The target was a zinc ribbon domain-containing protein from Gemmatimonadota. Its binding site ran along a strand and the loop after it into a helix, with a second loop alongside.

Target sequence: MSDLIGHCPNCQTSIRSDHPYAWCSKCGAPLPAELKAGLNLPATAKPVERKITGPQVGFRVFSSGMLSWEELFADAARFASSVGRDQLINISHSEDDNEGVVTVWYWR

Starting antibody Fv: VH: EVQLVESGGDLVKPGGSLKLSCAASRFLMAFYWLSWVRQTPDKRLEWVATISNGYDYKYYPDSVKGRFTISRDNAKNTLYLQMSSLRSEDTAMYYCARIRSSYLDYWGQGTSVTVSS VL: DVVMTQTPLSLPVSLGDQASISCRSSQSLLTSEGYSVLHWYLQKPGQSPKVLMYKASKRASGVSDRFSGSGSGTDFTLKISRVEAEDLGVYFCSQSLNKNITFGAGTKLELK

Modelled complex:
């Protein structure tokens, strides 16, 4: 059983004496010095910021609005063609009672 | 809930220019078609511009074509209407509206434009 | 442009009355997808317009089932089964064919 040290000032999650990080495990906020003082943190417990490298996924949304289905699909297809085969990931379609949506996903 | 708030209406002289803004909240403007509709002093409604999403195609009636330009900045969640060569018949309350399934599902409260010498 | 003609322009009623408003278009509003792009808006005093009905017969969210719409092509009707005070205002029909929007002149629903 670990002792309660306090609460995260951002999200109010309980921080206990066995908490292994210099940040809140629920919300990621840095812990203030008074809470950190009650922890036995290893020297390597600082958060590692992970940069996303390489191609990023992009998307473009086409909504039916005032279009027919044929016009909507033509717009989405034209955009997908302009992205290029090597960059195109997927084309997805969803709809509800009132609106249709086509999303083109691609590598940027 | 969904909110649209127009601003930038003013008194201007004939031939003048004015840019209206419409700030959207509680929805992402990039996913919708958007319109400007005006209500003239005789209470008639007149559509003045529409912008699509995706490619941002722009549509206008002949009465304003060449004089008005609709645009948007999706990062600011804001719609614009640039008006130029203003005439007295452009005097109206200007509403922005969101399009869903070919109809205008939410309207702002309007901004007043008066064109007078 | 598609011309939208509303009748009557003024409709005096007593609370509890049935009311009927007509809208006629100069062209068919029927799309190849089988519905008509005819919509109804209500503007209450001092407010902006608010959608009431869309695609002729579908009620917008939160709209009472006292409202019903009918018609196809060029002739459309909005009916209110029992008028309440909150229904008073100006009713506009609108068409949205071919990315072009036009409105009728409005019908003012008002107390006798």
């Amino acid at each position: 059983m670990s002792d309660l040290i306090g609460h995260c000032p951002n999200c109010q999650t309980s921080i206990r004496s066995d908490h292994p990080y210099a940040w809140c495990s629920k919300c990621g906020a840095p812990l203030p010095a008074e809470l950190k003082a009650g922890l036995n943190l290893p020297a390597t417990a600082k958060p590692v910021e992970r940069k996303i490298t390489g191609p990023q996924v992009g998307f473009r949304v086409f909504s039916s609005g005032m279009l027919s289905w044929e016009e909507l699909f033509a717009d989405a297809a034209r955009f997908a063609s302009s992205v290029g085969r090597d960059q195109l990931i997927n084309i997805s379609h969803s709809e509800d009672d009132n609106e249709g949506v086509v999303t083109v996903w691609y590598w940027r | 809930e969904v909110q649209l708030v127009e601003s930038g209406g003013d008194l201007v002289k004939p031939g003048g220019s004015l840019k209206l803004s419409c700030a959207a909240s509680r929805f992402l403007m990039a996913f919708y078609w958007l319109s400007w509709v005006r209500q003239t002093p005789d209470k008639r409604l007149e559509w003045v511009a529409t912008i699509s999403n995706g490619y941002d195609y722009k549509y206008y009636p002949d009465s304003v074509k060449g004089r008005f330009t609709i645009s948007r900045d999706n990062a600011k969640n804001t719609l614009y209407l640039q008006m130029s060569s203003l005439r007295s018949e452009d005097t109206a309350m200007y509403y922005c509206a969101r399009i869903r399934s070919s109809y205008l599902d939410y309207w702002g409260q309007g901004t007043s434009v008066t064109v007078s010498s | 442009d598609v011309v939208m003609t509303q009748t009557p322009l003024s409709l005096p009623v007593s609370l509890g009355d049935q009311a009927s408003i007509s809208c006629r278009s100069s062209q068919s509003l029927l799309t190849s997808e089988g519905y008509s792009v005819l919509h109804w808006y209500l503007q209450k005093p001092g407010q902006s317009p608010k959608v009431l009905m869309y695609k002729a017969s579908k009620r917008a969210s939160g709209v009472s089932d006292r409202f019903s719409g009918s018609g196809s092509g060029t002739d459309f009707t909005l009916k209110i089964s029992r008028v309440e005070a909150e229904d008073l205002g100006v009713y506009f029909c609108s068409q949205s064919l071919n990315k072009n929007i036009t409105f009728g002149a409005g019908t003012k629903l008002e107390l006798k």

Structures were computed, and every verdict on binding came from a prediction, not a measurement. Antibody residues are marked HC (heavy chain) or LC (light chain) and numbered sequentially; unmarked residues are the target's. Each design was compared with the best so far, the reference.

The first design changed HC asparagine 53 to leucine and HC glycine 54 to glutamate. The asparagine had hydrogen-bonded to Val61 and Ser63, and the glycine backbone to Arg60. The design ranked lower, with no reliable pose. Leucine's inability to make side-chain hydrogen bonds may have contributed.

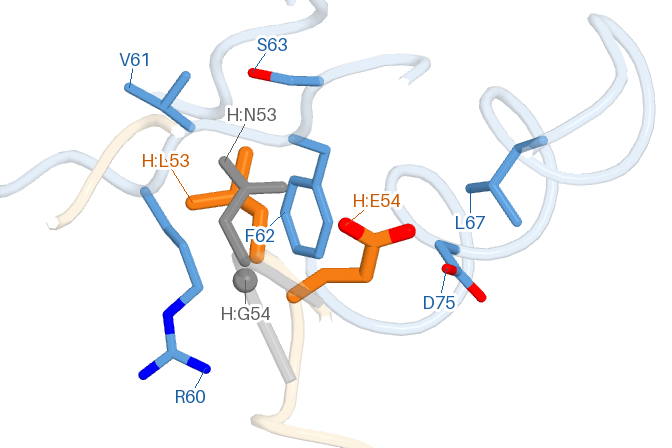
HC asparagine 53 to leucine and glycine 54 to glutamate on the earlier pose near Arg60 to Ser63, with old side chains gray, new ones orange and target residues blue. Dashes in these pictures mark polar contacts in a single prediction; a bond that most other predictions lack is treated as absent in the text.

HC asparagine 53 to histidine came with LC tyrosine 54 to serine, replacing a framework ring that lay against Asn98 and hydrogen-bonded to it. The modelled interaction got weaker. The complex could not be placed confidently, leaving the cause unclear.

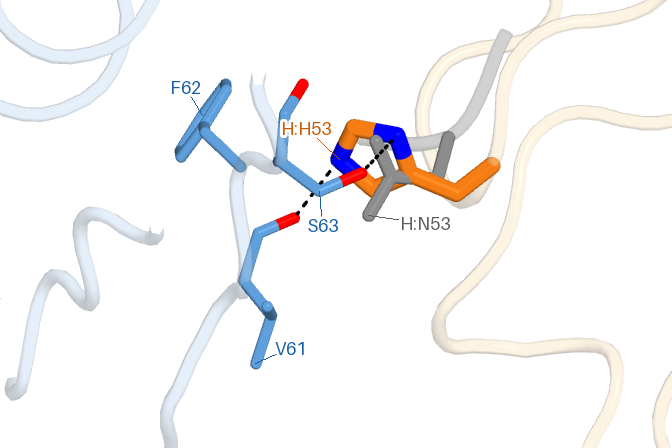
HC asparagine 53 to histidine beside Val61, Phe62 and Ser63.

Next came HC tryptophan 33 to phenylalanine and LC serine 96 to threonine. The tryptophan had covered Gly65 to Leu67 and bonded to the Ser63 backbone; the serine grazed Met66. The pair was predicted to be harmless. Phenylalanine kept the packing without the bond, and threonine met Met66, suggesting that the bond was dispensable or compensated.

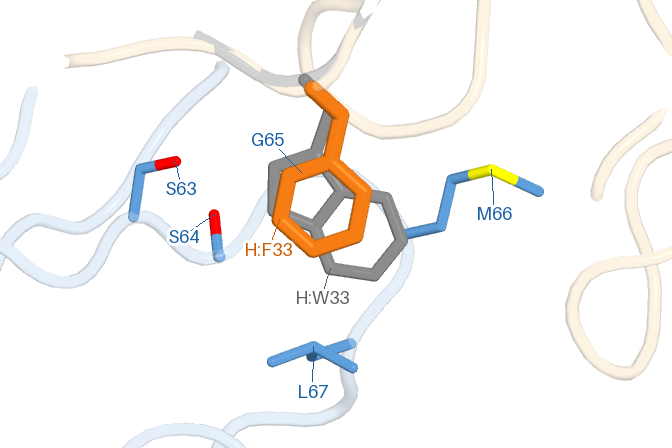
HC tryptophan 33 to phenylalanine against Ser63 to Leu67.

HC arginine 100 to methionine and HC serine 102 to glycine altered a salt bridge partner of Asp96 and a hydrogen-bond partner of Gly65. This design ranked lower and had no dependable pose. Lost charge or a floppier loop could have been responsible.

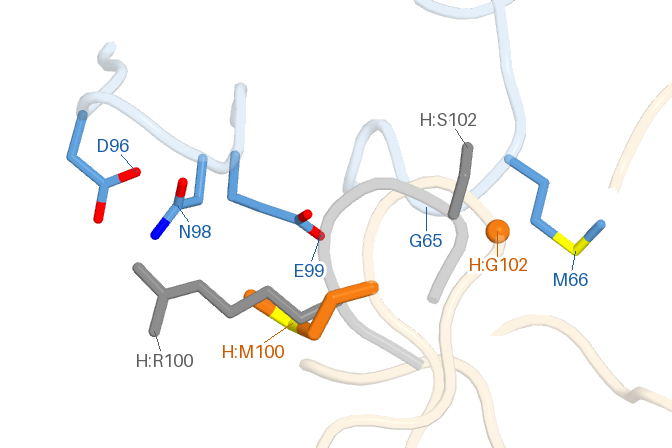
HC arginine 100 to methionine and serine 102 to glycine on the earlier pose, near Gly65 and Asp96.

HC phenylalanine 31 to leucine was paired with HC tyrosine 55 to glycine. The phenylalanine had touched Val61 and Ser63, and the tyrosine Phe62, Asp75 and Phe79. The ranking held about level. Leucine kept both contacts. Glycine made none and its neighbours lost some, but HC Asp56 reached Arg60 and HC Tyr57 reached Asp75, perhaps compensating.

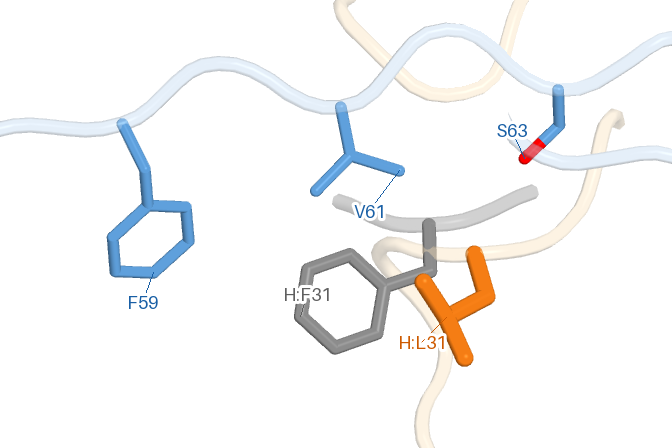
HC phenylalanine 31 to leucine beside Val61 and Ser63.

HC phenylalanine 31 to leucine then appeared with HC glycine 54 to asparagine, at the backbone contact with Arg60. The modelled interface improved, and this became the reference. Asparagine kept that bond and added one to the Val61 backbone. The HC Asp56 and HC Tyr57 contacts reappeared, while HC Tyr55 left Phe62 and Asp75. Since the leucine had also featured in a neutral design, the extra bond to the strand was a plausible explanation.

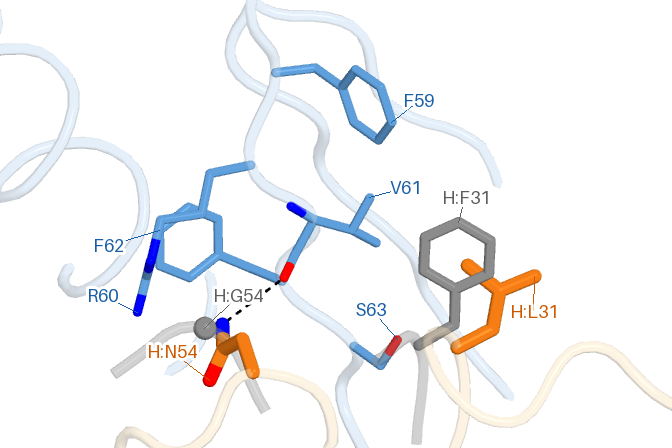
HC phenylalanine 31 to leucine and glycine 54 to asparagine along Phe59 to Ser63.

LC glutamate 33 to lysine and LC lysine 99 to tyrosine replaced a hydrogen bond to the Trp69 backbone and a salt bridge to Glu71. Together they were predicted to be harmful. The new lysine paired with Glu70, while tyrosine touched Met66 and Leu67 and hydrogen-bonded to Glu71. These apparently did not make up for the original polar contacts.

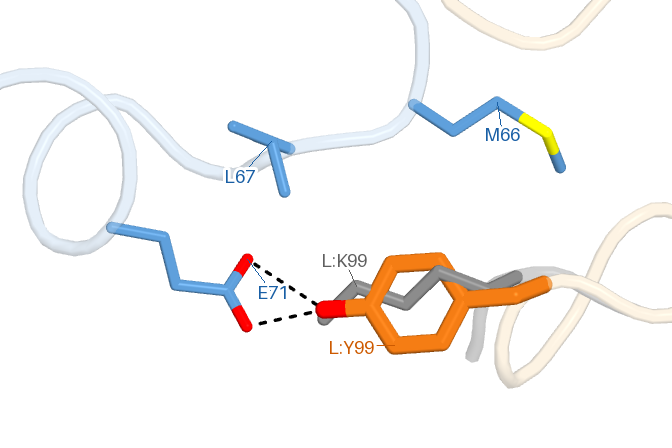
LC lysine 99 to tyrosine near Met66, Leu67 and Glu71.

In another design, HC alanine 30 to leucine joined HC serine 102 to histidine. The alanine had no stable contact, and the serine shared a backbone hydrogen bond with Gly65. The modelled interaction got stronger, and both were carried forward. Leucine reached Val61; histidine kept the bond and lay against Met66 and Leu67. Either could have helped by burying hydrophobic surface.

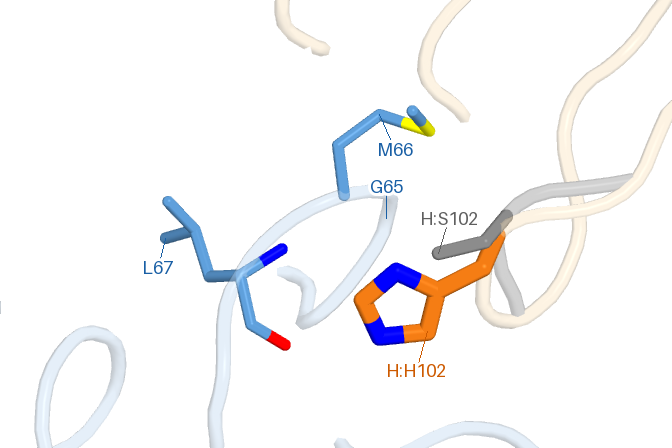
HC serine 102 to histidine beside Gly65, Met66 and Leu67.

HC asparagine 53 to arginine and HC serine 101 to methionine replaced the residue bonded to Val61 and Ser63 and another bonded to Asn98 and Glu99. The design ranked far lower. No trustworthy pose emerged, possibly because long side chains did not fit these close polar contacts.

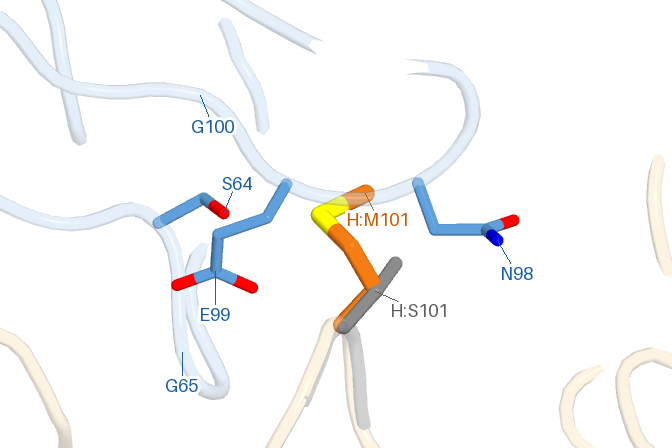
HC serine 101 to methionine on the earlier pose, near Asn98 and Glu99.

HC arginine 100 to lysine, at the Asp96 salt bridge, accompanied LC lysine 58 to arginine, on the fringe of Asn98. The predicted effect was neutral. Lysine gave up the bridge and rested against Glu99, while arginine stayed peripheral. A positive charge near this acidic loop may have sufficed.

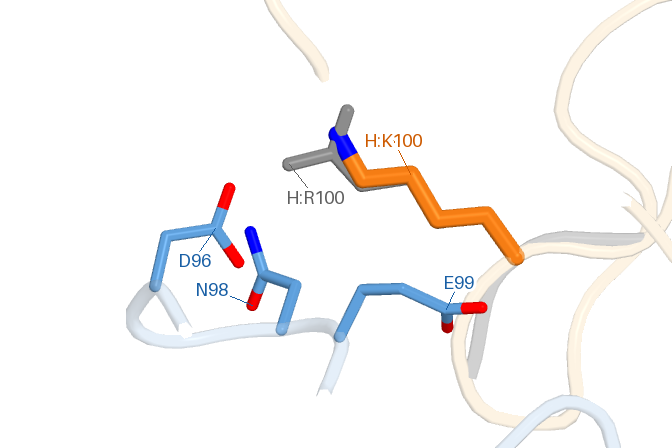
HC arginine 100 to lysine near Asp96, Asn98 and Glu99.

HC leucine 31 to aspartate and HC isoleucine 99 to leucine followed. The former residue had bonded to Ser63 through its backbone, and the latter sat against Gly65 and Met66. The modelled interface deteriorated. Both sets of contacts survived and only HC Asn53's packing against Ser63 was lost, so the contacts explained little.

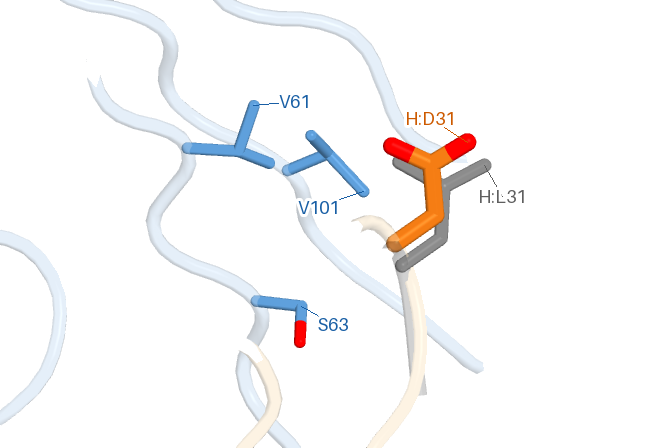
HC leucine 31 to aspartate near Val61, Ser63 and Val101.

HC asparagine 53 to tyrosine was combined with LC lysine 99 to tyrosine, changing the contacts with the strand and with Met66 and Glu71. The modelled interaction became much weaker, and the pose was uncertain. Crowding at the strand and loss of the salt bridge were both possible causes.

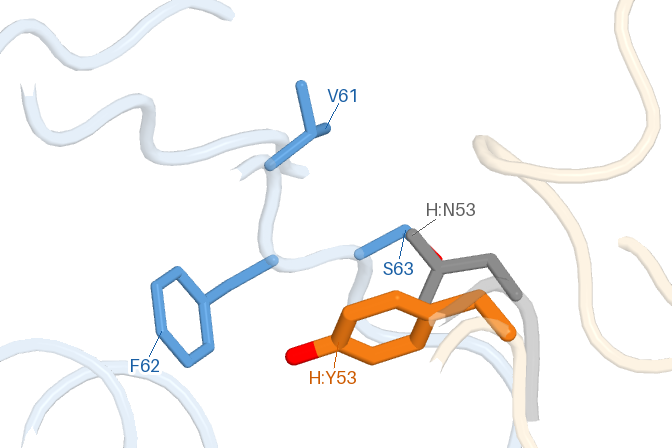
HC asparagine 53 to tyrosine beside Val61, Phe62 and Ser63.

HC asparagine 53 to histidine returned with HC serine 101 to tyrosine, at the strand and the Asn98 loop respectively. The pair was predicted to be very harmful. Histidine preserved the strand hydrogen bonds, but neighbouring HC Asn54 lost both of its own. Tyrosine touched Ser64 and Asn98 without serine's bond to the Asn98 backbone. Despite some new contacts, the rings probably disturbed a close fit.

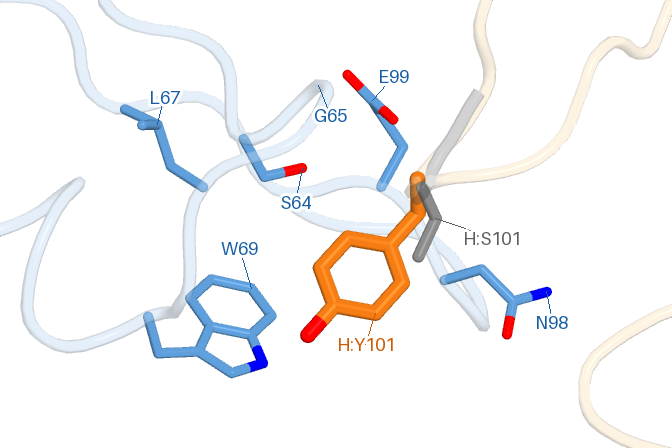
HC serine 101 to tyrosine among Ser64, Asn98 and Glu99.

HC asparagine 54 to proline and LC tyrosine 54 to isoleucine replaced residues hydrogen-bonded to Arg60 and Val61, and to Asn98. The modelled interface deteriorated sharply. Proline, which lacks a backbone NH, merely rested against Arg60 and Phe62, and isoleucine made no lasting contact. HC Trp33 also lost its Ser63 bond. The missing hydrogen bonds were the likely cost.

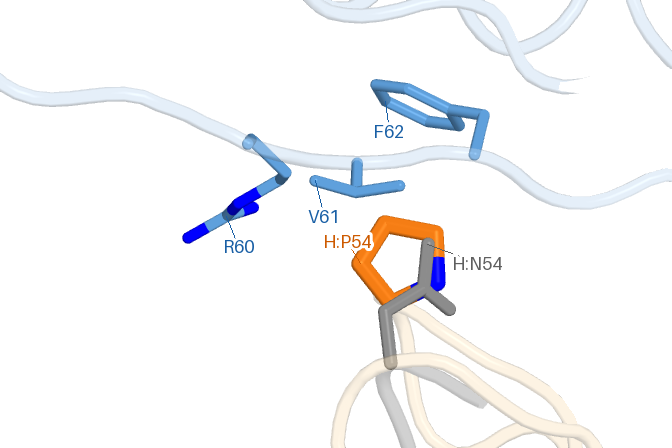
HC asparagine 54 to proline beside Arg60, Val61 and Phe62.

HC aspartate 56 to proline came with HC histidine 102 to serine. The aspartate had paired with Arg60, and the histidine covered Met66 and Leu67. This design ranked much lower. The salt bridge, the histidine's packing and HC Asn54's bond to Arg60 all disappeared, and any of these losses could have mattered.

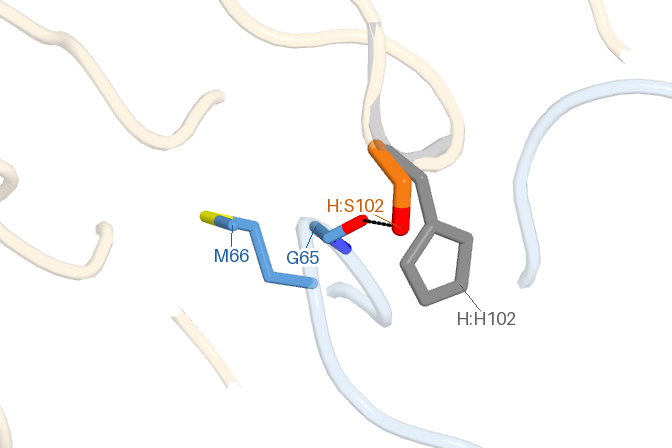
HC histidine 102 to serine beside Gly65 and Met66.

HC tyrosine 32 to glutamate and LC glutamate 33 to leucine changed a residue that brushed Ser63 and one that engaged Ser68 and Trp69. The modelled interaction weakened greatly. The new glutamate sat near Glu99, presumably repelling it, while leucine lost touch with the target.

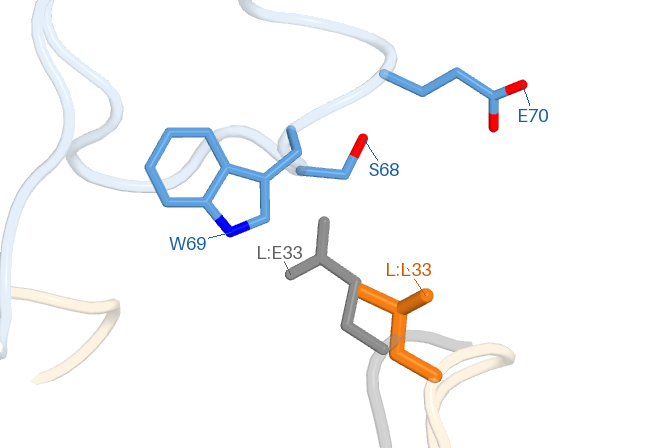
LC glutamate 33 to leucine near Ser68, Trp69 and Glu70.

HC tyrosine 55 to glutamate was tried with LC threonine 31 to phenylalanine. Neither old residue held a persistent contact in the reference. The pair was predicted to be helpful, giving a new reference. Glutamate remained free, whereas phenylalanine settled against Ser68. That added surface was the likelier contributor, although neither substitution was tested alone.

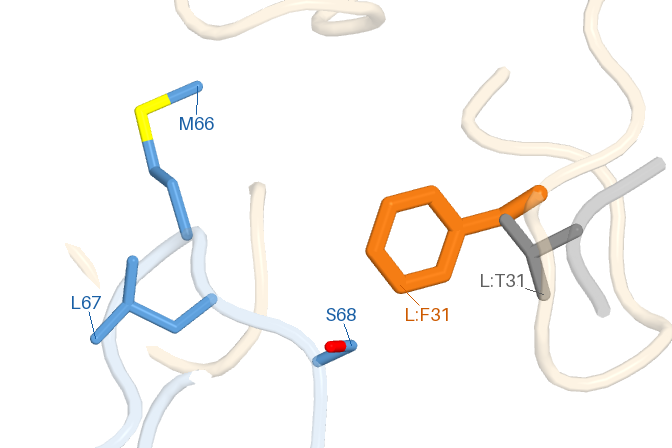
LC threonine 31 to phenylalanine near Met66, Leu67 and Ser68.

HC asparagine 53 to leucine was then paired with HC histidine 102 to valine, at the strand hydrogen bonds and the Gly65 and Met66 contacts. The design ranked far lower. Valine kept the histidine's contacts, but leucine touched Val61 and Ser63 without bonding, and HC Leu30, HC Leu31 and HC Asn54 each lost a strand contact. This pointed toward the loss of the asparagine.

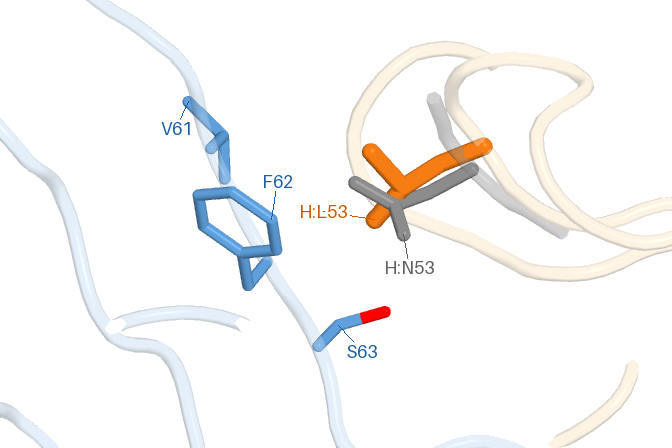
HC asparagine 53 to leucine beside Val61, Phe62 and Ser63.

The best design overall carried HC Leu30, Leu31, Asn54, Glu55 and His102, plus LC Phe31. It ranked far above the start, with a confidently predicted interface.

Final sequence: VH: EVQLVESGGDLVKPGGSLKLSCAASRFLMLLYWLSWVRQTPDKRLEWVATISNNEDYKYYPDSVKGRFTISRDNAKNTLYLQMSSLRSEDTAMYYCARIRSHYLDYWGQGTSVTVSS VL: DVVMTQTPLSLPVSLGDQASISCRSSQSLLFSEGYSVLHWYLQKPGQSPKVLMYKASKRASGVSDRFSGSGSGTDFTLKISRVEAEDLGVYFCSQSLNKNITFGAGTKLELK

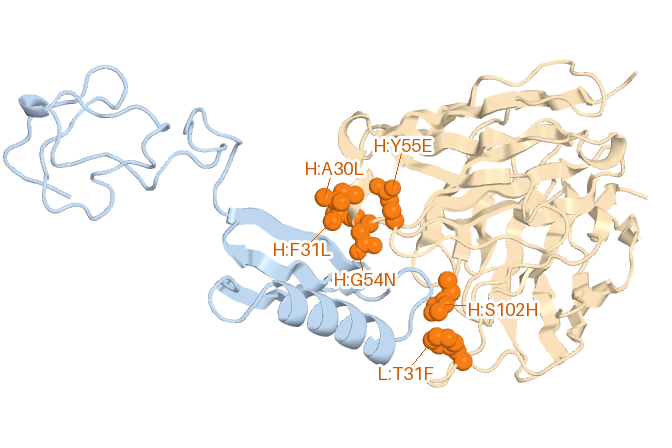
The final complex, with the target pale blue, the binder pale orange and side chains that differ from the start as orange spheres.

Overall, the predictions favored compact hydrogen-bonding side chains along the Arg60 to Ser63 strand: asparagines at HC 53 and 54, with HC Asp56 countering Arg60. Every design replacing HC Asn53 ranked lower, though each carried a second substitution. Around this polar core they favored hydrophobic or aromatic cover, with HC Leu30 on Val61, an aromatic ring at HC 33, HC Ile99 and HC His102 over Gly65 and Met66, and LC Phe31 on Ser68.

At the edges, the preferred designs kept LC Glu33 at Trp69, LC Lys99 at Glu71, LC Tyr54 and a small HC Ser101 at Asn98, and a positive charge at HC 100. HC 55 was permissive. The predictions argued against bulk at HC 53 or 101, proline at HC 54 or 56, and acidic side chains at HC 31 or 32, with the caution that all these substitutions came in pairs.